Engineer: The target is a GTP-eEF1A C-terminal domain-containing protein from Betaproteobacteria.

Target sequence: MFWGRVASGTLQAGQAVTVFPSGQTATVSRVLSATREARESLSGHSGGVVLDREVDVSRGDWLVAHDSGLEGQRELQVTLAWMDNQPLVAGRVYWALHGHRWVKARVKAVVHKLDIHTLAEEDAQQLETNAIGHVTLSLQEPLLTRPYHASRVLGSLVLVDTATHATAGAALVRA

Starting minibinder: MKKMSKKEKKKEKRRRRILEELLDPFVEILLEMLRVMLEDLDEEDDEDERYEREAEEIREKMDNIYKKYLN

Here is the predicted structure of the unmutated complex.
């Protein structure tokens, strides 16, 4: 039996699924709750699924339907609100917390900063404190993400300082 | 102070909407993930008190961002 988070939001008996990130596969035998509750959010959901075999499940694992089109991503384009006193620059490494998974993320590029007055996207080399911008992140391990507008749960993450564990910024996945 | 033309009012309304759509989710994300962070870092005895303290710091920092961009 699997009690956990369903990434696709809809599962039914007979459906092939994979546990992310382990890659273990199974088939859904039975659904213990209505499968048409929220597609993007099962947080607080009391239901579960019965699988046709036992699989190893860690805290924060996702159950992914094979026909969902969801895959782990190693590179993210995000809109980032930066809160840390140390400016964000390419090459720096932070923890990315997404769902319950902690994955190291390297800043691959600062793409744009949003101009404070016009909201225009302007080339920038850094995000200073209180800036908002577009950033590309390179992840050490894949995260199961979607654009924020498609899934608030899968499309949000925070960046955390690796030494202090202070929150450094919040991100919305763009792609 | 100055009257805004119809075109200028429409542009400002659109700008404000874009800002609200971008900024409003960040506070929720930060607060939701703060709970996860504190649980995962195994801060046991004063977790609720620490949450409230750090949540207030997050709200203050986000208010600074809101003021910067909405004014």

Analyst: Every structure and binding effect here is a computational judgment of a modelled interface, not a measurement.

Engineer: The first round changes the binder's Leu30 to Trp. The leucine rests on the target's Met83 and Ala170. Is that an upgrade?

Analyst: No, a predicted downgrade. Trp30 keeps both contacts and reaches the target's Thr167, but binder Ile65 and Tyr69 lose interactions. The bulky ring may nudge the binder out of place.

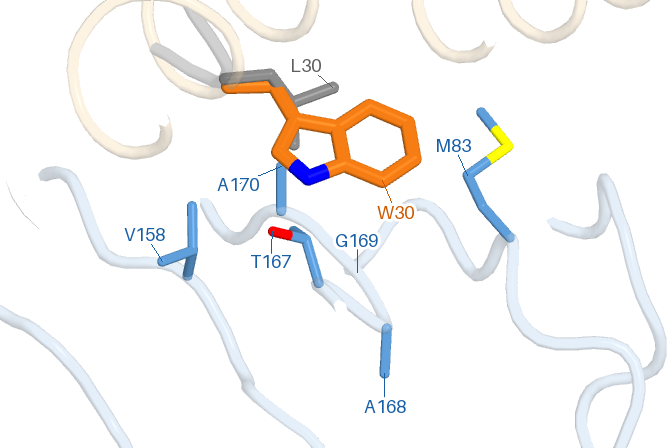
Leu30 to Trp near target Met83, Thr167 and Ala170, with the old side chain gray, the new one orange and target residues blue. Each close-up shows one of several predicted models, with close polar atoms joined by dashes; the text counts only contacts that most of the models share.

Engineer: Next come Phe26 to Tyr, Leu30 to Met and Ile58 to Glu. Phe26 sits against the target's Thr79 to Ala81 and Ala170 to Leu172, while Ile58 grazes its Met83. Is this an improvement over the parent sequence?

Analyst: No, a large predicted step backward, with no reliable binding pose. Adding polar groups near a greasy surface could be costly, but no single substitution can be blamed.

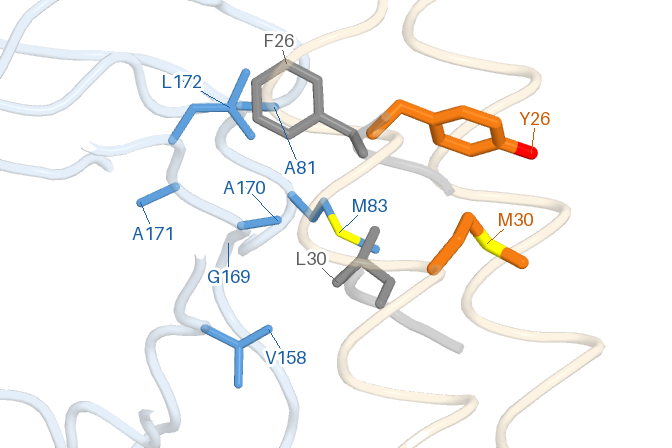
Phe26 to Tyr and Leu30 to Met, overlaid on the parent's pose near target Ala81, Met83 and Ala170.

Engineer: Is the interaction likely to be reinforced by Phe26 to Ser alone, at that same patch?

Analyst: No, likely badly undermined, and the binder cannot be placed with confidence. Serine is probably too small and polar to cover the target strands beneath the ring.

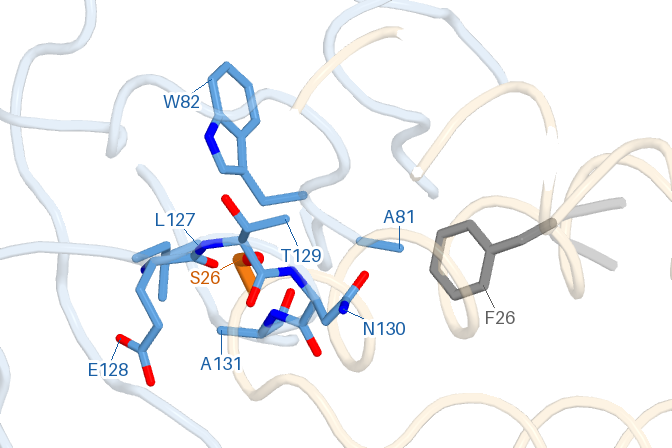
Phe26 to Ser, overlaid on the parent's pose, with target Ala81, Trp82 and Asn130.

Engineer: Binder Leu22 only brushes the target's Thr79, Leu114 and Leu172. Before I order Leu22 to Pro, does it hurt binding?

Analyst: Yes, predicted binding suffers greatly, and no dependable pose emerges. Proline lacks the backbone hydrogen a helix needs, so it may distort the first helix.

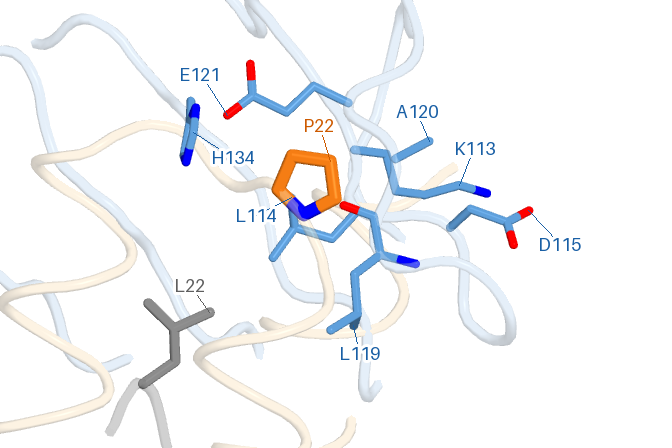
Leu22 to Pro, overlaid on the parent's pose near target Leu114 and Leu119.

Engineer: Take Leu19 to Phe, Leu30 to Met and Leu41 to Met. Leu19 touches the target's Leu119, Leu30 its Met83 and Ala170, and Leu41 its His165. An upgrade?

Analyst: No, a computed downgrade. Met30 retains its partners and adds the target's Thr167, but neither Phe19 nor Met41 holds a steady contact. Binder Tyr69 also trades two hydrogen bonds for one. These losses may explain the drop, though their shares are unknown.

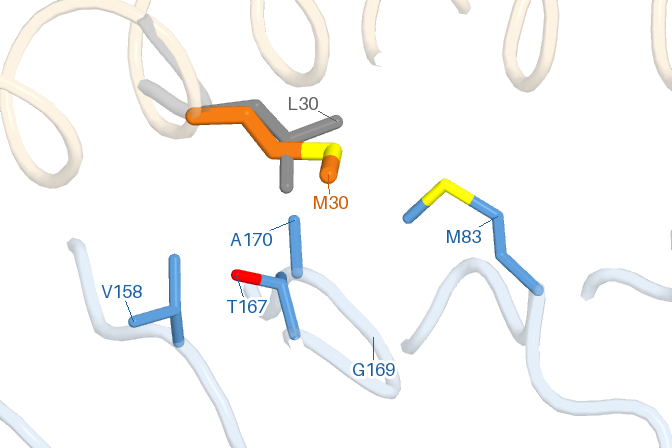
Leu30 to Met beside target Met83, Thr167 and Ala170.

Engineer: Now Met37 to Asn, Ile65 to Leu and Lys68 to Thr. Met37 contacts the target's Leu97, Trp102 and Val160, and Ile65 its Asn130 and Ile132. Lys68 touches its Ile116 and hydrogen-bonds to its Asn130 backbone. Is this variant an improvement?

Analyst: No, it's predicted to be on par, so the parent sequence stays. Asn37 keeps Trp102 and hydrogen-bonds to the target's His165 backbone, Leu65 keeps both partners, and Thr68 keeps only Ile116. The new bond may offset lost packing.

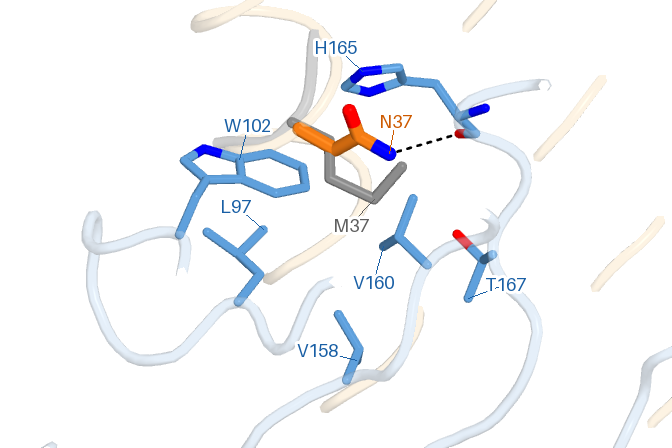
Met37 to Asn among target Leu97, Trp102, Val160 and His165.

Engineer: Back to the lightly touching Leu22. Is Leu22 to His likely to reinforce the interaction?

Analyst: No, likely severely undermined, with no trustworthy pose. The leucine's sparse contacts don't explain this. Since proline also fares poorly, leucine may support the binder's own fold.

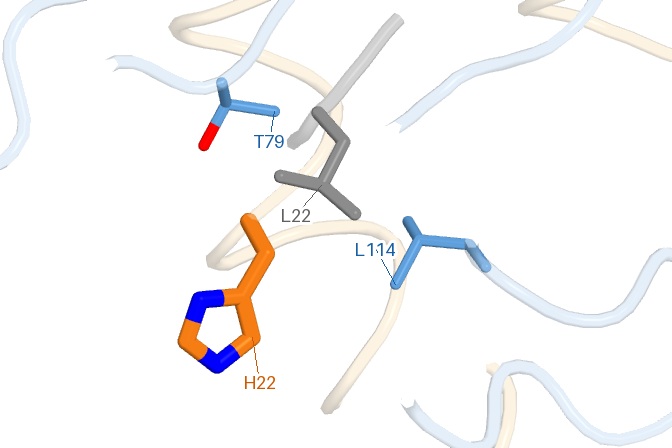
Leu22 to His, overlaid on the parent's pose near target Thr79 and Leu114.

Engineer: Consider Arg15 to Tyr, Phe26 to Tyr and Leu41 to Met. Arg15 hydrogen-bonds to the target's His117 backbone and touches its Leu119; the other two start as before. Does this set hurt binding?

Analyst: Yes, modelled binding suffers. Tyr15 hardly reaches His117, and Met41 again has no stable contact. Tyr26 keeps most of its patch and hydrogen-bonds to the target's Thr79 backbone, so tyrosine can fit there. Losses elsewhere may outweigh that bond.

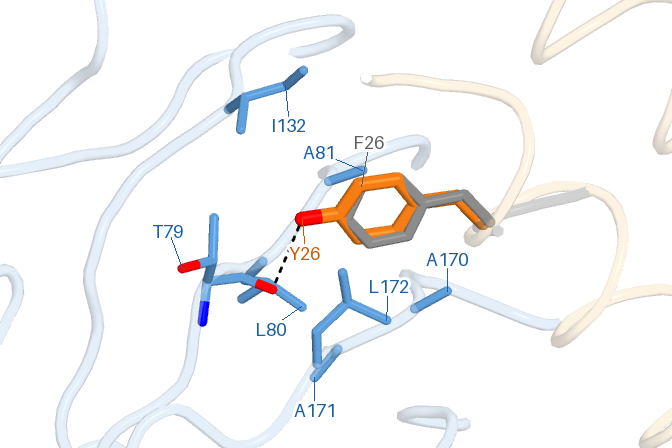
Phe26 to Tyr against target Thr79, Ala81 and Leu172.

Engineer: Is Leu30 to Lys, over the target's Met83 and Ala170, an upgrade?

Analyst: No, a steep predicted downgrade that leaves the pose uncertain. Burying a charge against those nonpolar residues is probably expensive, and every replacement so far suggests that compact leucine suits this spot.

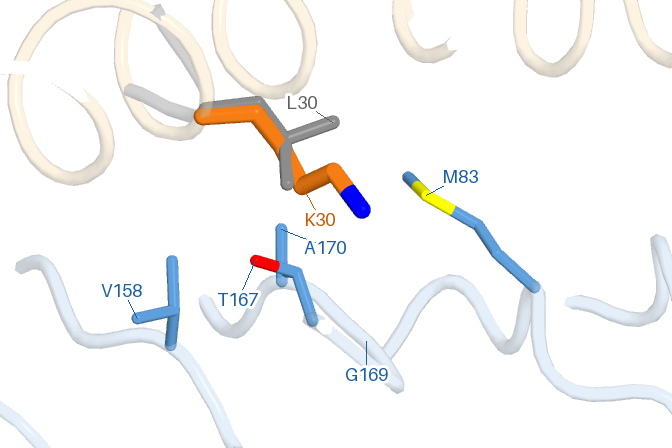
Leu30 to Lys with target Met83 and Ala170.

Engineer: In the second helix, Tyr69 contacts the target's Leu114, Ile116, Leu119 and Ile132, and hydrogen-bonds to the Leu114 and Ile132 backbones. Is Tyr69 to Phe an improvement?

Analyst: Yes, a predicted improvement, and it becomes the parent sequence. Phe69 keeps only Ile116, but its backbone and that of binder Lys68 now hydrogen-bond to the target's His117. Binder Phe26 also gains the target's Ile132. Removing the hydroxyl may let this end settle more favorably, despite the lost contacts.

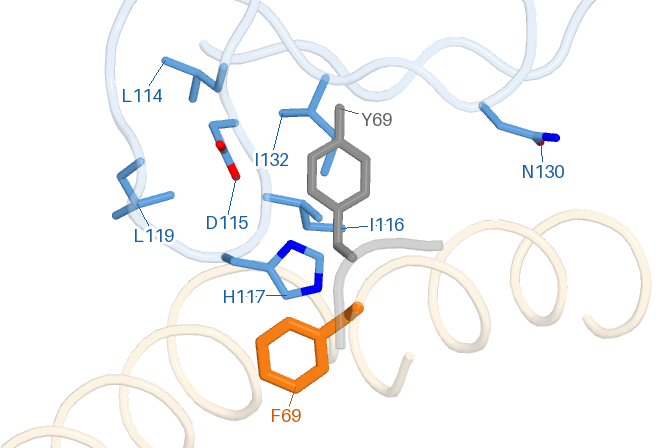
Tyr69 to Phe near target Leu114, Ile116, His117 and Ile132.

Engineer: Binder Ile29 lies on the target's Ser156 and Leu172. Is Ile29 to Asp likely to reinforce the interaction?

Analyst: No, likely greatly undermined, and no convincing pose remains. Aspartate probably puts an unpaired charge against the target's leucine, and it favors helices poorly.

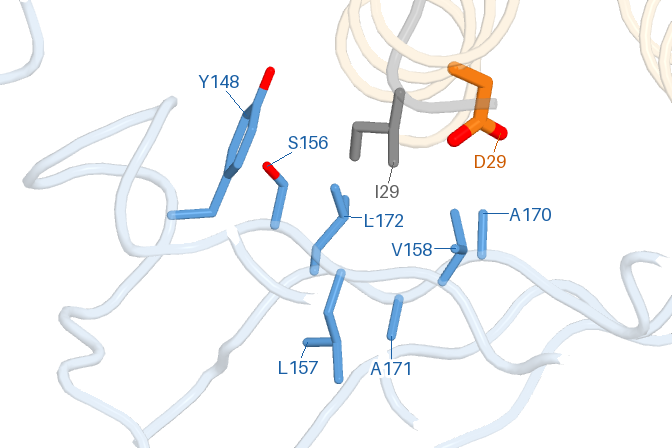
Ile29 to Asp, overlaid on the parent's pose near target Ser156 and Leu172.

Engineer: Before I order Ile29 to Thr at the same site, does it hurt?

Analyst: No, it's predicted to be essentially neutral, and it isn't carried forward. Thr29 keeps Ser156 and exchanges the target's Leu172 for Leu157. Being uncharged and branched like isoleucine may be why it is tolerated.

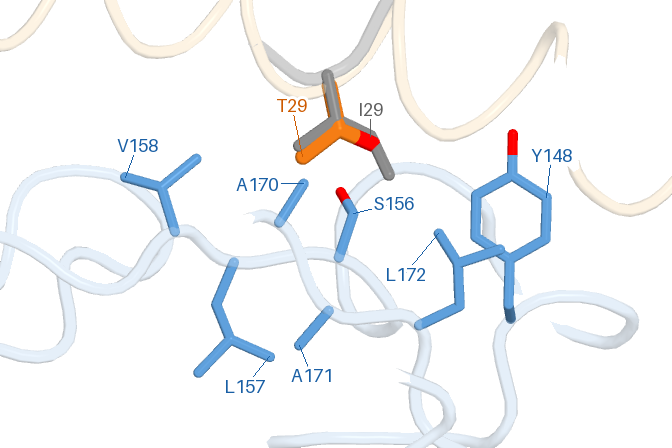
Ile29 to Thr beside target Ser156, Leu157 and Leu172.

Engineer: Combine Pro25 to Lys, Ile29 to Thr and Met33 to Leu. Pro25 touches the target's Tyr148, Ile29 its Ser156 and Leu172, and Met33 its Leu97 and Val158. An upgrade?

Analyst: No, more of a sidegrade in the predictions, so the parent stands. Lys25 reaches Tyr148 and Leu172, Thr29 keeps Ser156, and Leu33 adds the target's Leu157 to methionine's partners. Hydrophobic coverage seems roughly preserved.

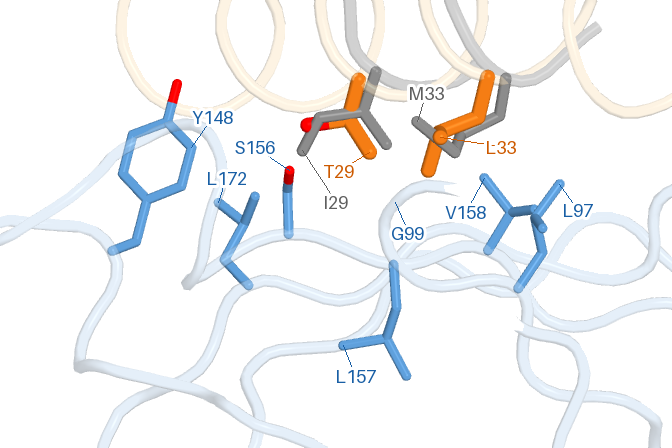
Ile29 to Thr and Met33 to Leu near target Leu97, Ser156 and Val158.

Engineer: What about Met37 to Gln, Leu38 to Val and Lys68 to Leu? Met37 now touches the target's Trp102 and Val160, Leu38 has no steady partner, and Lys68 hydrogen-bonds with the target's His117 and Asn130. An improvement over the parent sequence?

Analyst: Yes, a computed improvement, and all three carry forward. Gln37 stays on Trp102 and hydrogen-bonds to the target's Thr167, while Val38 remains uninvolved. Leu68 keeps the backbone bond to His117 and rests against Asn130. As with asparagine, an amide at 37 finds a polar partner, which may help, but the credit belongs to the set.

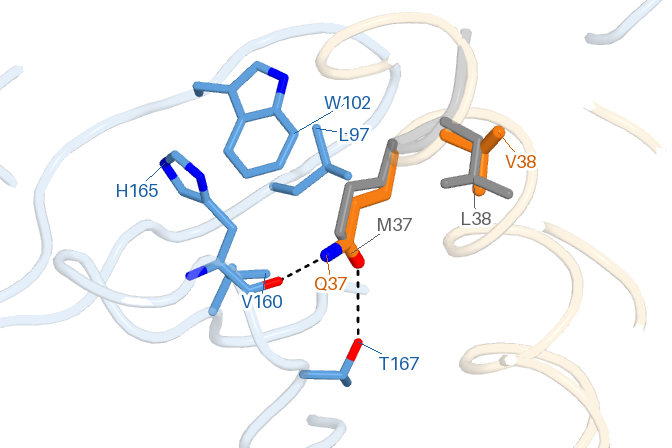
Met37 to Gln and Leu38 to Val near target Trp102 and Thr167.

Engineer: Phe26 now covers its original patch plus the target's Ile132. Is Phe26 to Leu likely to reinforce the interaction?

Analyst: No, likely left as is, so phenylalanine stays. Leu26 touches only the target's Ala81, Ala170 and Leu172, and binder Glu39 loses its salt bridge to target Arg59. Set against serine, this suggests that a sizeable hydrophobic group matters more than an aromatic ring.

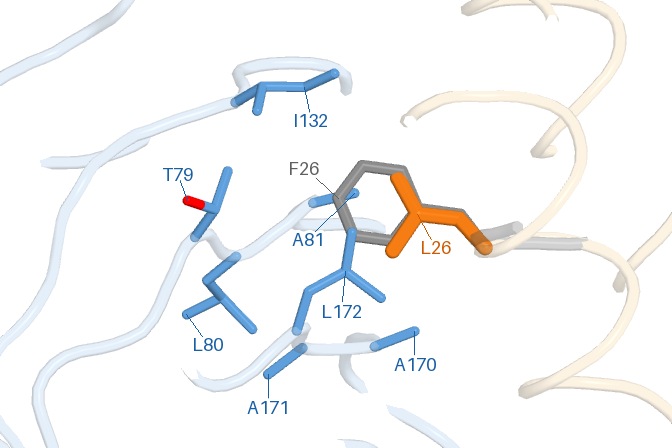
Phe26 to Leu against target Ala81, Ala170 and Leu172.

Engineer: Which design comes out best overall?

Analyst: The one carrying Met37 to Gln, Leu38 to Val, Lys68 to Leu and Tyr69 to Phe. It is predicted to bind far better than the start, with a confidently modelled interface.

Final sequence: MKKMSKKEKKKEKRRRRILEELLDPFVEILLEMLRVQVEDLDEEDDEDERYEREAEEIREKMDNIYKLFLN

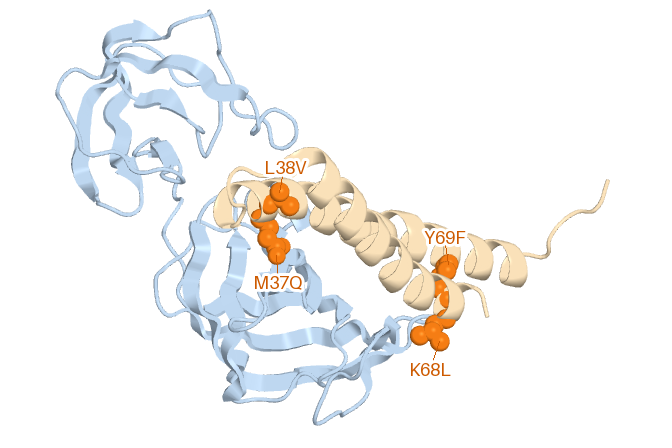
The final complex, with the target pale blue, the binder pale orange and side chains that differ from the start as orange spheres.

Engineer: So what does this target want from a binder?

Analyst: The predictions favor a hydrophobic stripe along the first helix: Phe or Leu at 26 over the target's Ala81, Ala170 and Leu172, Leu at 30 on its Met83, an uncharged branched residue at 29, and Met or Leu at 33 on its Leu97 and Val158.

Around that stripe, binder Glu28 and Glu32 pair with the target's Arg152, and Glu39 and Asp40 with its Arg59, though none of these acids is varied. The predictions also favor Phe at 69 on the target's Ile116 and, as part of a set, Gln37 by its Trp102 and Thr167 and Leu68 by its Asn130.

They weigh against Asp at 29, Lys or Trp at 30, Ser at 26, and Pro or His at 22, even though that position hardly meets the target.